Interviewer: The target is a bacterial DUF559 domain-containing protein, possibly a single domain of it.

Its sequence is: MPKKAVPHQYHHYNPQLKHPARRLRTDGTKAEASLWKWGLRASQLRGYAFRRQRPVLHYIADFMCQELMLVIELDGCTHAWEEVAQRDARKQADLEAAGFTVLRFTDEEVLTQMNSVMARIEVYIDSFEAGRRG

The starting minibinder, 85 residues long, is: GREMMEMRLDNLIQGARRDVEAIKEAVELMREYLRLYPEETEMAREFLENLDGVIKYYLRRHPGDEEAKEAYEELKRLIEDFRRQ

A model of the two together, with the target as the first chain:
Amino acid sequence: MPKKAVPHQYHHYNPQLKHPARRLRTDGTKAEASLWKWGLRASQLRGYAFRRQRPVLHYIADFMCQELMLVIELDGCTHAWEEVAQRDARKQADLEAAGFTVLRFTDEEVLTQMNSVMARIEVYIDSFEAGRRG
Amino acid sequence: GREMMEMRLDNLIQGARRDVEAIKEAVELMREYLRLYPEETEMAREFLENLDGVIKYYLRRHPGDEEAKEAYEELKRLIEDFRRQ
Repeated sequence: MPKKAVPHQYHHYNPQLKHPARRLRTDGTKAEASLWKWGLRASQLRGYAFRRQRPVLHYIADFMCQELMLVIELDGCTHAWEEVAQRDARKQADLEAAGFTVLRFTDEEVLTQMNSVMARIEVYIDSFEAGRRG
Repeated sequence: GREMMEMRLDNLIQGARRDVEAIKEAVELMREYLRLYPEETEMAREFLENLDGVIKYYLRRHPGDEEAKEAYEELKRLIEDFRRQ
């Protein structure tokens, strides 16, 4: 049976972000690397395997764990731009309709409040595990 | 193909938190993936790291599981070989 085309968009070419600020892009890269290194990589968080830049539906998720049905998205300061905010809201709605939970953090939260970011992720995991009696 | 093998690896890694048979199958499939797709270095590195972490998590909870220990020794050999390429 033919399936809907699921575009393989995990090659990350988002030209809308390329110009506004090299500094802002640099901070977003640092935030993503920091959350990955200190929080998510190598199944360090309770053995849950996260993937970076993972295609989910026809979107690219910053971080995703299939077992948790969890997408984590980092918002740079360009998120306040109307076009970026509209696309991000559509992405989140589509992912949630497919059964994913989307947690969003700003780059600043990750860079300056990592303990709070991790606590929020762990609250989700606690809730997920409590709802799952398997 | 490659995508099907990657999906299978993802599924096995998730099962590996609780199941030594999933651990063993994941390590074997990881060896085959590395052989068949040596150019996929970023994807392979992430799989190897996730396997390393999930097996460590399993062993902390099952410290006497000799089958899991054996599979973990094989994974460490795969990681060493991967780094040399």

Where do they meet?

Designer: At an arginine-rich site. The target's loop from R41 to F50 runs into strand residues R51, R52 and R54, with Q66 and E67 on a nearby helix. The binder lays helix 3 along that loop, while helix 1 and the loop after it reach the target's R51, R54 and E67. All structures and outcomes here are predicted rather than measured, and real binding may differ.

Interviewer: Call the best design so far the template. How does the replacement E46Y compare with it?

Designer: It ranks lower and is dropped. Binder E46, on helix 3, forms salt bridges with target R51 and R52. Tyrosine instead rests against target W36 and R51 and hydrogen-bonds to the F50 backbone, a bond that binder N50 loses. New contacts appear elsewhere too, but apparently do not make up for the lost charge pairing.

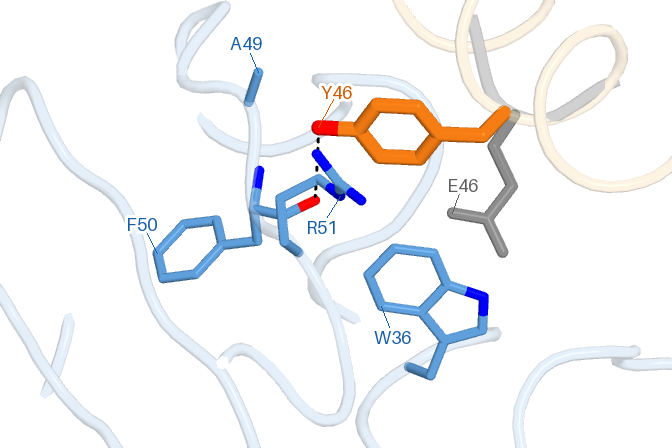
E46Y, with the old side chain in gray, the new one in orange, and target W36, A49, F50 and R51 in blue. Dashes in these pictures mark polar contacts in a single prediction; only those that persist from model to model count as bonds in the text.

Interviewer: What about N11D?

Designer: This candidate ranks higher and becomes the template. Neither asparagine nor aspartate at this helix 1 position keeps a steady contact with the target. The binder settles into a shifted pose, but the contacts do not explain the gain.

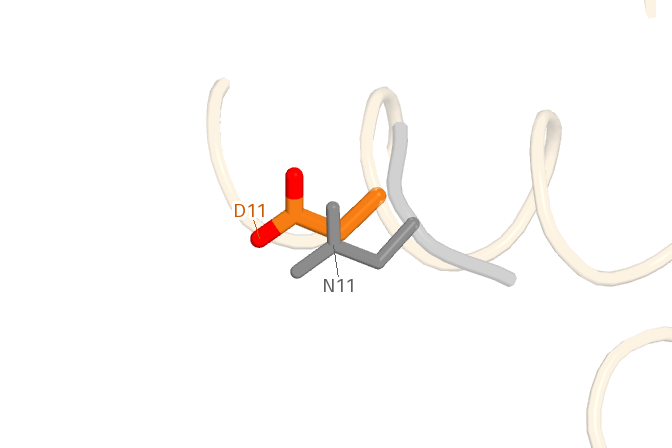
N11D, with no target residue close enough to draw.

Interviewer: And V54A, on helix 3?

Designer: It is computed to be favorable and is kept. Valine and alanine both just graze target S43 and G47, and binder F47 loses its packing against target R51. Perhaps a smaller side chain lets the helix sit more comfortably against the target loop.

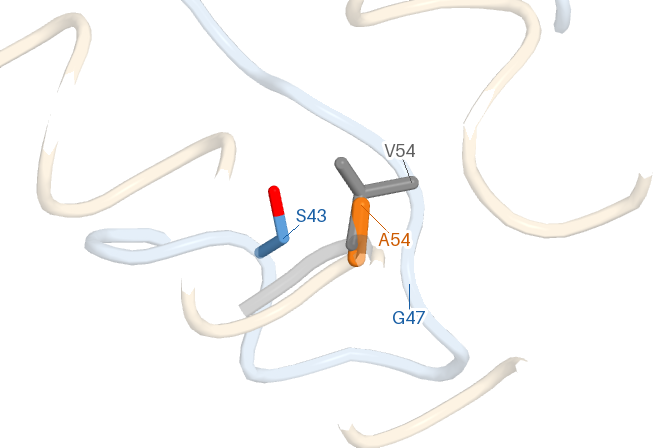
V54A beside target S43 and G47.

Interviewer: What happens with M43Q and G53A together?

Designer: The candidate scores far below the template and is discarded. On helix 3, M43 lightly brushes target R51, and G53 does the same with target A42 and S43. The variant cannot be placed reliably on the target. An added methyl at 53 may crowd the loop, but the two replacements cannot be separated.

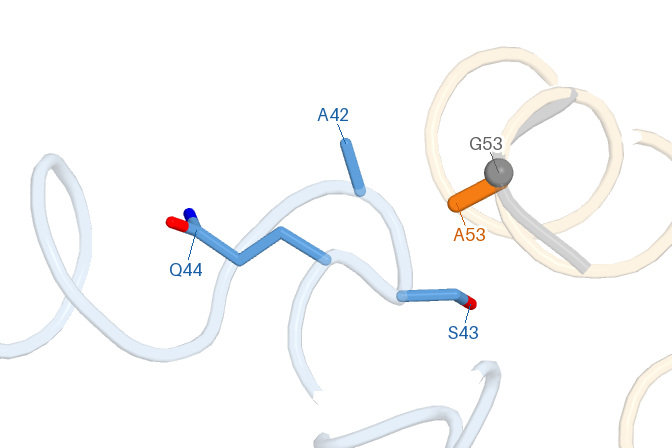
G53A laid onto the earlier pose, near target A42, S43 and Q44.

Interviewer: How does E40Q fare?

Designer: It ranks about level, so the template stays. This binder loop position has no lasting target contact as either an acid or an amide, and its charge seems to matter little.

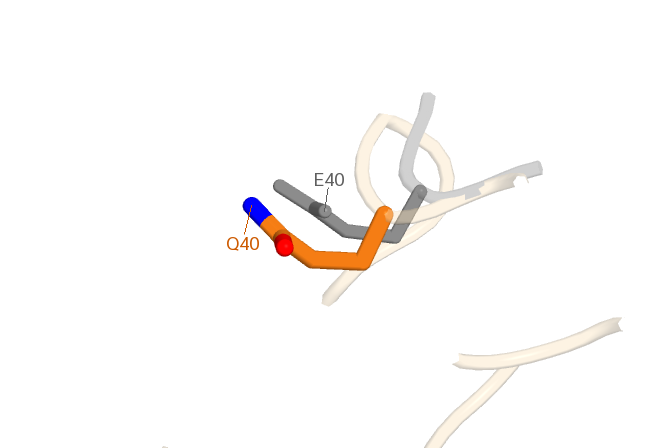
E40Q, with no target residue near enough to show.

Interviewer: And Q14E, on helix 1?

Designer: That is a poorer predicted binder, so glutamine stays. Binder Q14 hydrogen-bonds to the backbone of target A49 and E67. Glutamate still lies against E67 but loses those bonds. It has nearly the same shape, yet lacks the amide's hydrogen-bond donor and puts a negative charge beside another, which probably explains the cost.

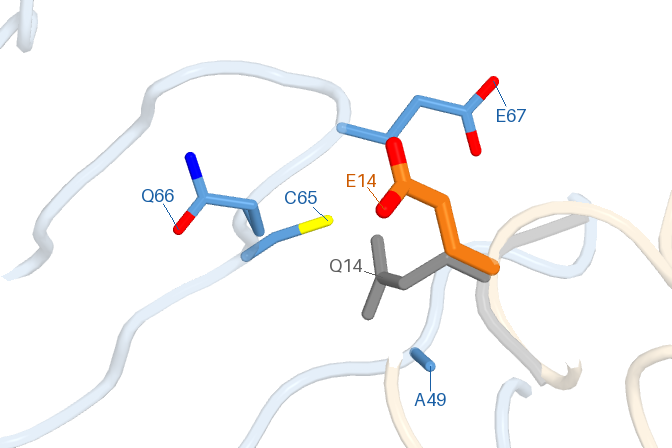
Q14E with target A49, C65, Q66 and E67.

Interviewer: What does R17T do?

Designer: It ranks far lower and is not kept. From the loop after helix 1, binder R17 lies along target G47 and Y48, hydrogen-bonds to the R46 backbone, and forms salt bridges with E67 and E129. Threonine retains only the contact with G47. The pose shifts, and binder Q14 loses its bond to the target E67 backbone. Threonine seems too short to span this patch.

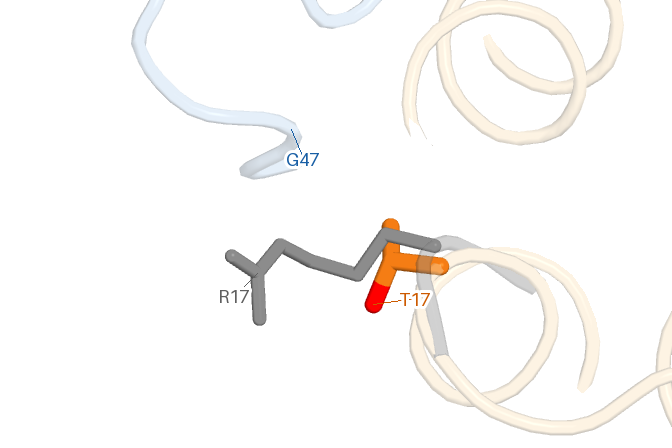
R17T near target G47, with the old binder laid onto the new pose.

Interviewer: And A54H?

Designer: It is computed to be strongly unfavorable, so alanine stays. Binder A54 only skims target S43 and G47, and with histidine there is no dependable pose. The ring probably does not fit, which agrees with the gain from trimming valine to alanine.

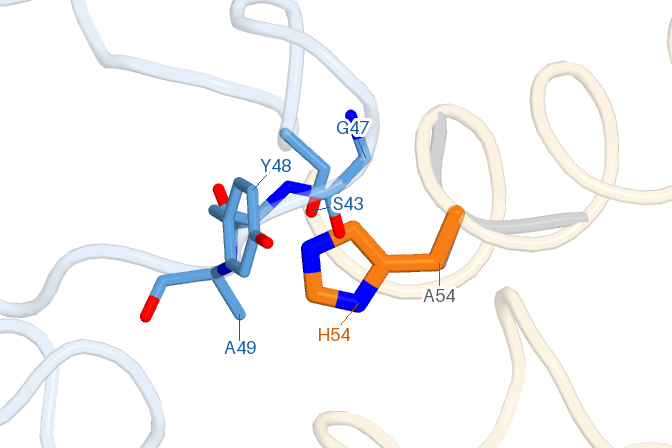
A54H laid onto the earlier pose, beside target S43, G47, Y48 and A49.

Interviewer: What about G1S with M43E?

Designer: This candidate scores above the template, and both replacements carry forward. The binder's first residue has no steady target contact before or after. At 43, methionine's faint contact with target R51 becomes a salt bridge, adding another acid around that arginine. This is a plausible source of the gain, though the pair does not isolate it.

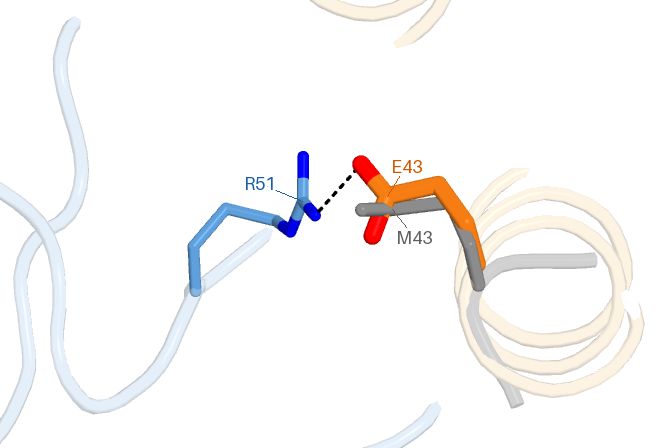
M43E next to target R51.

Interviewer: How does R2K compare?

Designer: Its rank is essentially unchanged, and the template keeps arginine. The replacement preserves the positive charge at the start of helix 1, where neither side chain consistently reaches the target.

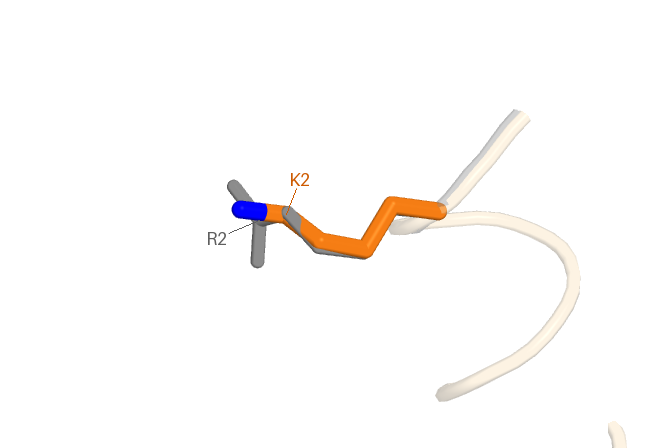
R2K, with the old binder laid onto the new pose and no target residue near enough to draw.

Interviewer: And E46S?

Designer: It is a far poorer predicted binder and is dropped. In this template, E46 rests against target W36 and R51 and pairs its charge with R51 and R52. Serine hardly reaches R51. Losing both length and charge likely accounts for the large fall.

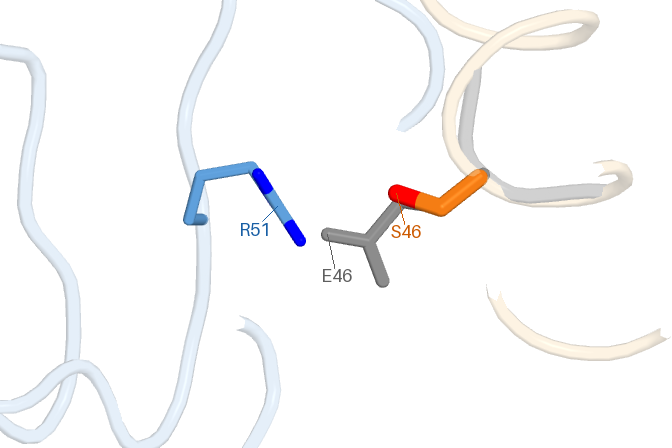
E46S near target R51, with the old binder laid onto the new pose.

Interviewer: What comes of Q14R with F47L?

Designer: The pair ranks far lower, and neither is kept. Binder Q14 sits against target Q66 and bonds to the E67 backbone, whereas arginine merely leans on E67, with no salt bridge despite the opposite charge. Binder R17 also loses a hydrogen bond to target Y48. At binder position 47, on helix 3, both side chains only graze target R51. The contacts point toward Q14R, but F47L may contribute.

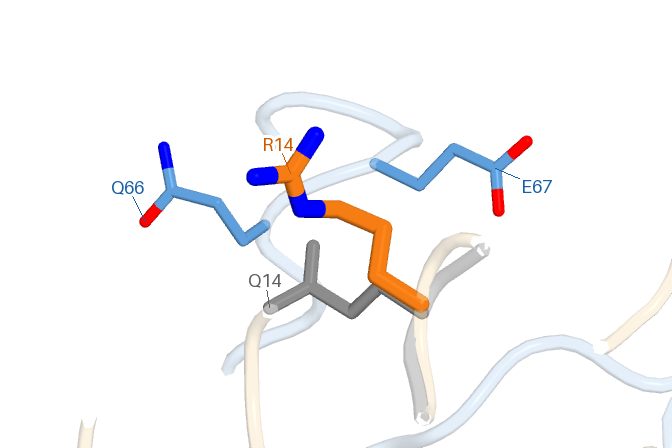
Q14R by target Q66 and E67, with the old binder laid onto the new pose.

Interviewer: And R17Y with E43M?

Designer: That candidate scores about even with the template, which stays. Tyrosine gives up arginine's salt bridges and its bonds to target R46 and Y48. However, it still covers target G47 and Y48, lies against E67, and hydrogen-bonds to E67 and R132. Methionine at 43 gives up the salt bridge to target R51, and binder E46 loses contact with target W36. Tyrosine seems able to span the patch in a way threonine cannot, although the two replacements could be offsetting each other.

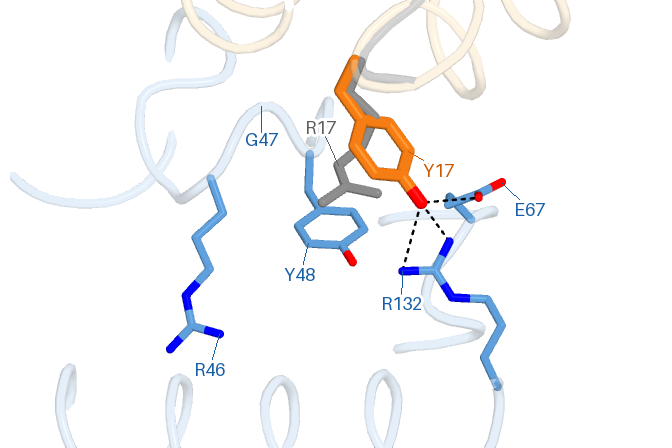
R17Y among target R46, G47, Y48, E67 and R132, with the old binder laid onto the new pose.

Interviewer: How about E46D with Y57W?

Designer: It ranks about the same and is not adopted. The shorter aspartate keeps the salt bridge to target R52 but loses the contacts with R51 and W36. Farther along helix 3, tryptophan covers target R46 and G47 as tyrosine does, and adds a hydrogen bond to the R46 backbone. A gain may balance a loss, or both may be nearly neutral.

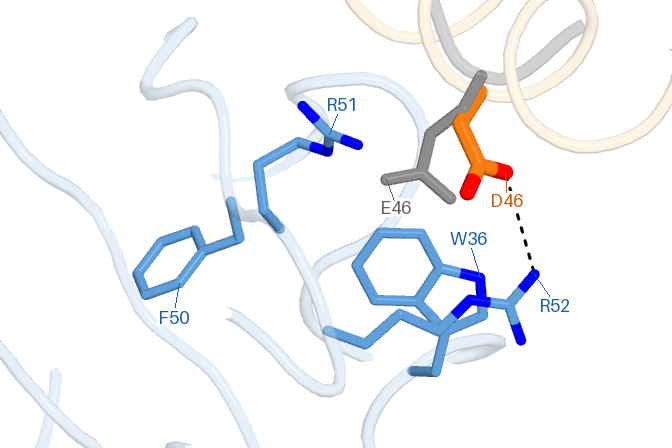
E46D with target W36, F50, R51 and R52.

Interviewer: What do Q14H and A54Q do together?

Designer: They are computed to be highly unfavorable and are discarded. Histidine touches target E67 without glutamine's backbone bond. Binder Q54 presses against target S43 and hydrogen-bonds to it and to the G47 backbone. But the pose shifts: binder R17 loses its links to target R46 and E129, and binder N50 loses its bond to the target A42 backbone. Either replacement could be responsible, and new local bonds need not outweigh disruption elsewhere.

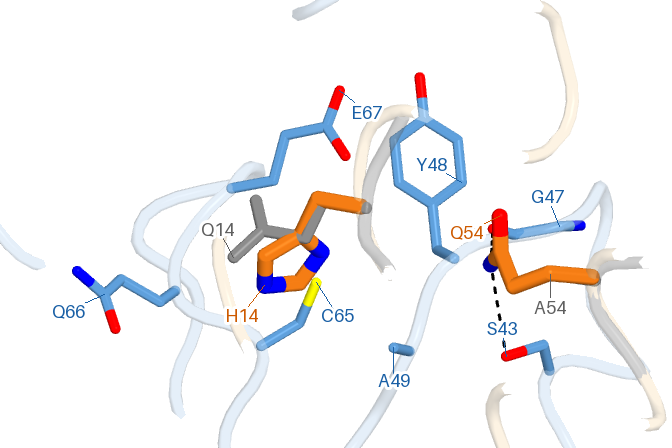
Q14H and A54Q near target S43, G47, Q66 and E67, with the old binder laid onto the new pose.

Interviewer: And G53H?

Designer: It scores far below the template, so glycine stays. Binder G53 makes only glancing contact with target A42, S43 and G47, and the histidine variant has no trustworthy placement. As the candidate containing G53A also suggests, there may be no room for a side chain here.

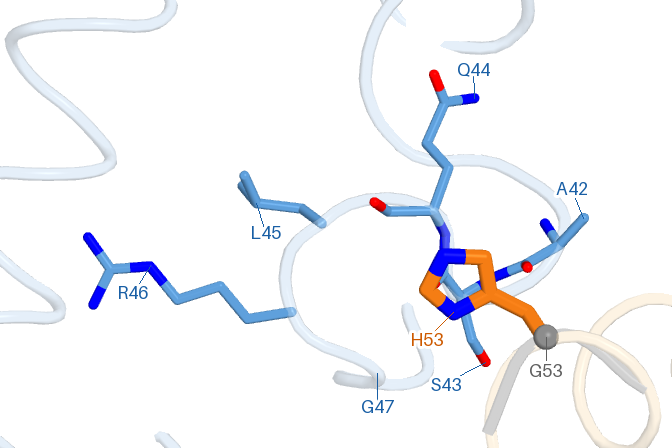
G53H laid onto the earlier pose, alongside target A42 through G47.

Interviewer: What about Q14V?

Designer: It is a much poorer predicted binder and is set aside. Valine touches target E67 but loses glutamine's contact with target Q66, and its side chain cannot bond to the E67 backbone. Glutamate, arginine and histidine also lack that bond, suggesting that the amide's reach and geometry matter.

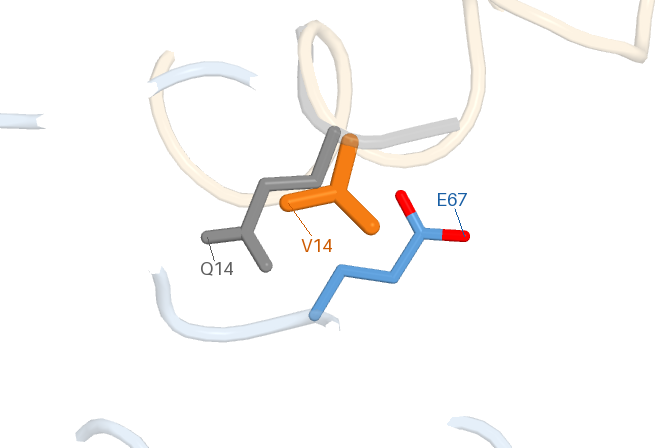
Q14V beside target E67, with the old binder laid onto the new pose.

Interviewer: And E46V with Y57V?

Designer: The candidate ranks far lower, leaving the template unchanged. Valine at 46 touches target R51 but loses the salt bridges and the contact with target W36. Valine at 57 still meets target R46 and G47, while binder R17 loses its links to target R46 and E129. Losing the acid fits the other results at 46, but losing the ring at 57 may also cost something.

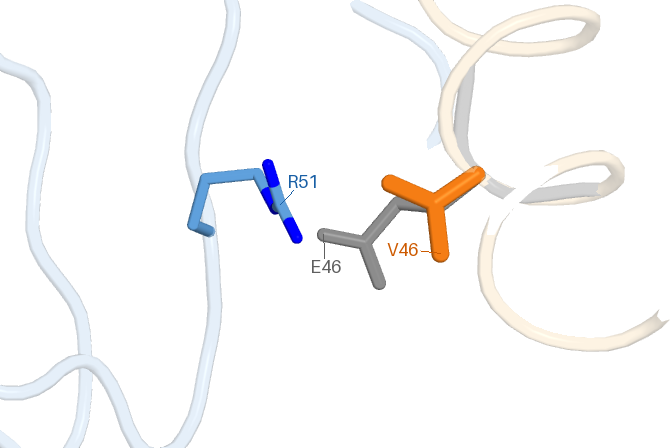
E46V near target R51, with the old binder laid onto the new pose.

Interviewer: Which design comes out best overall?

Designer: The one carrying G1S, N11D, M43E and V54A. It ranks far higher than the start, and its interface is predicted with confidence.

Its sequence is: SREMMEMRLDDLIQGARRDVEAIKEAVELMREYLRLYPEETEEAREFLENLDGAIKYYLRRHPGDEEAKEAYEELKRLIEDFRRQ

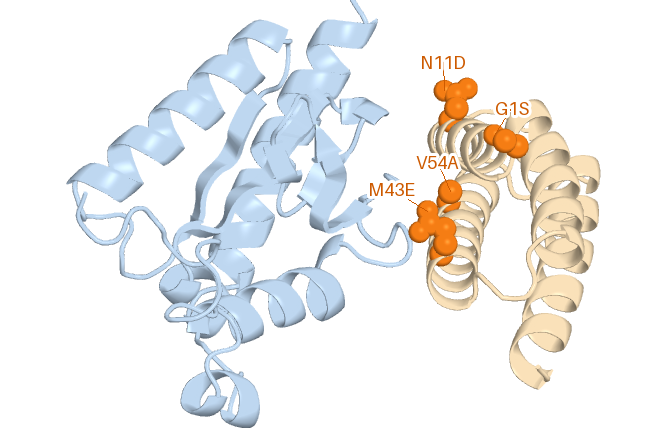
The final complex, with the target in pale blue, the binder in pale orange, and side chains that differ from the start as orange spheres.

Interviewer: So what does this target want from a binder?

Designer: The predictions favor acids facing its arginines: binder D10 with target R51 and R54, E43 with target R51, E46 with target R51 and R52, and E49 with target R41. The evidence is strongest at 46, where every candidate without an acid ranks lower.

They also favor glutamine at binder position 14, bonding to the target backbone, and a long hydrogen-bonding side chain at 17, arginine or possibly tyrosine. Binder N50 hydrogen-bonds along the target loop, and an aromatic ring at 57 covers target R46 and G47. The roles of binder D10, E49 and N50 rest on modelled contacts alone.

Where helix 3 passes the target loop, the predictions favor very small residues, glycine at 53 and alanine at 54. They disfavor bulk there, a short side chain at 17, and the loss of the amide at 14 or the negative charge at 46.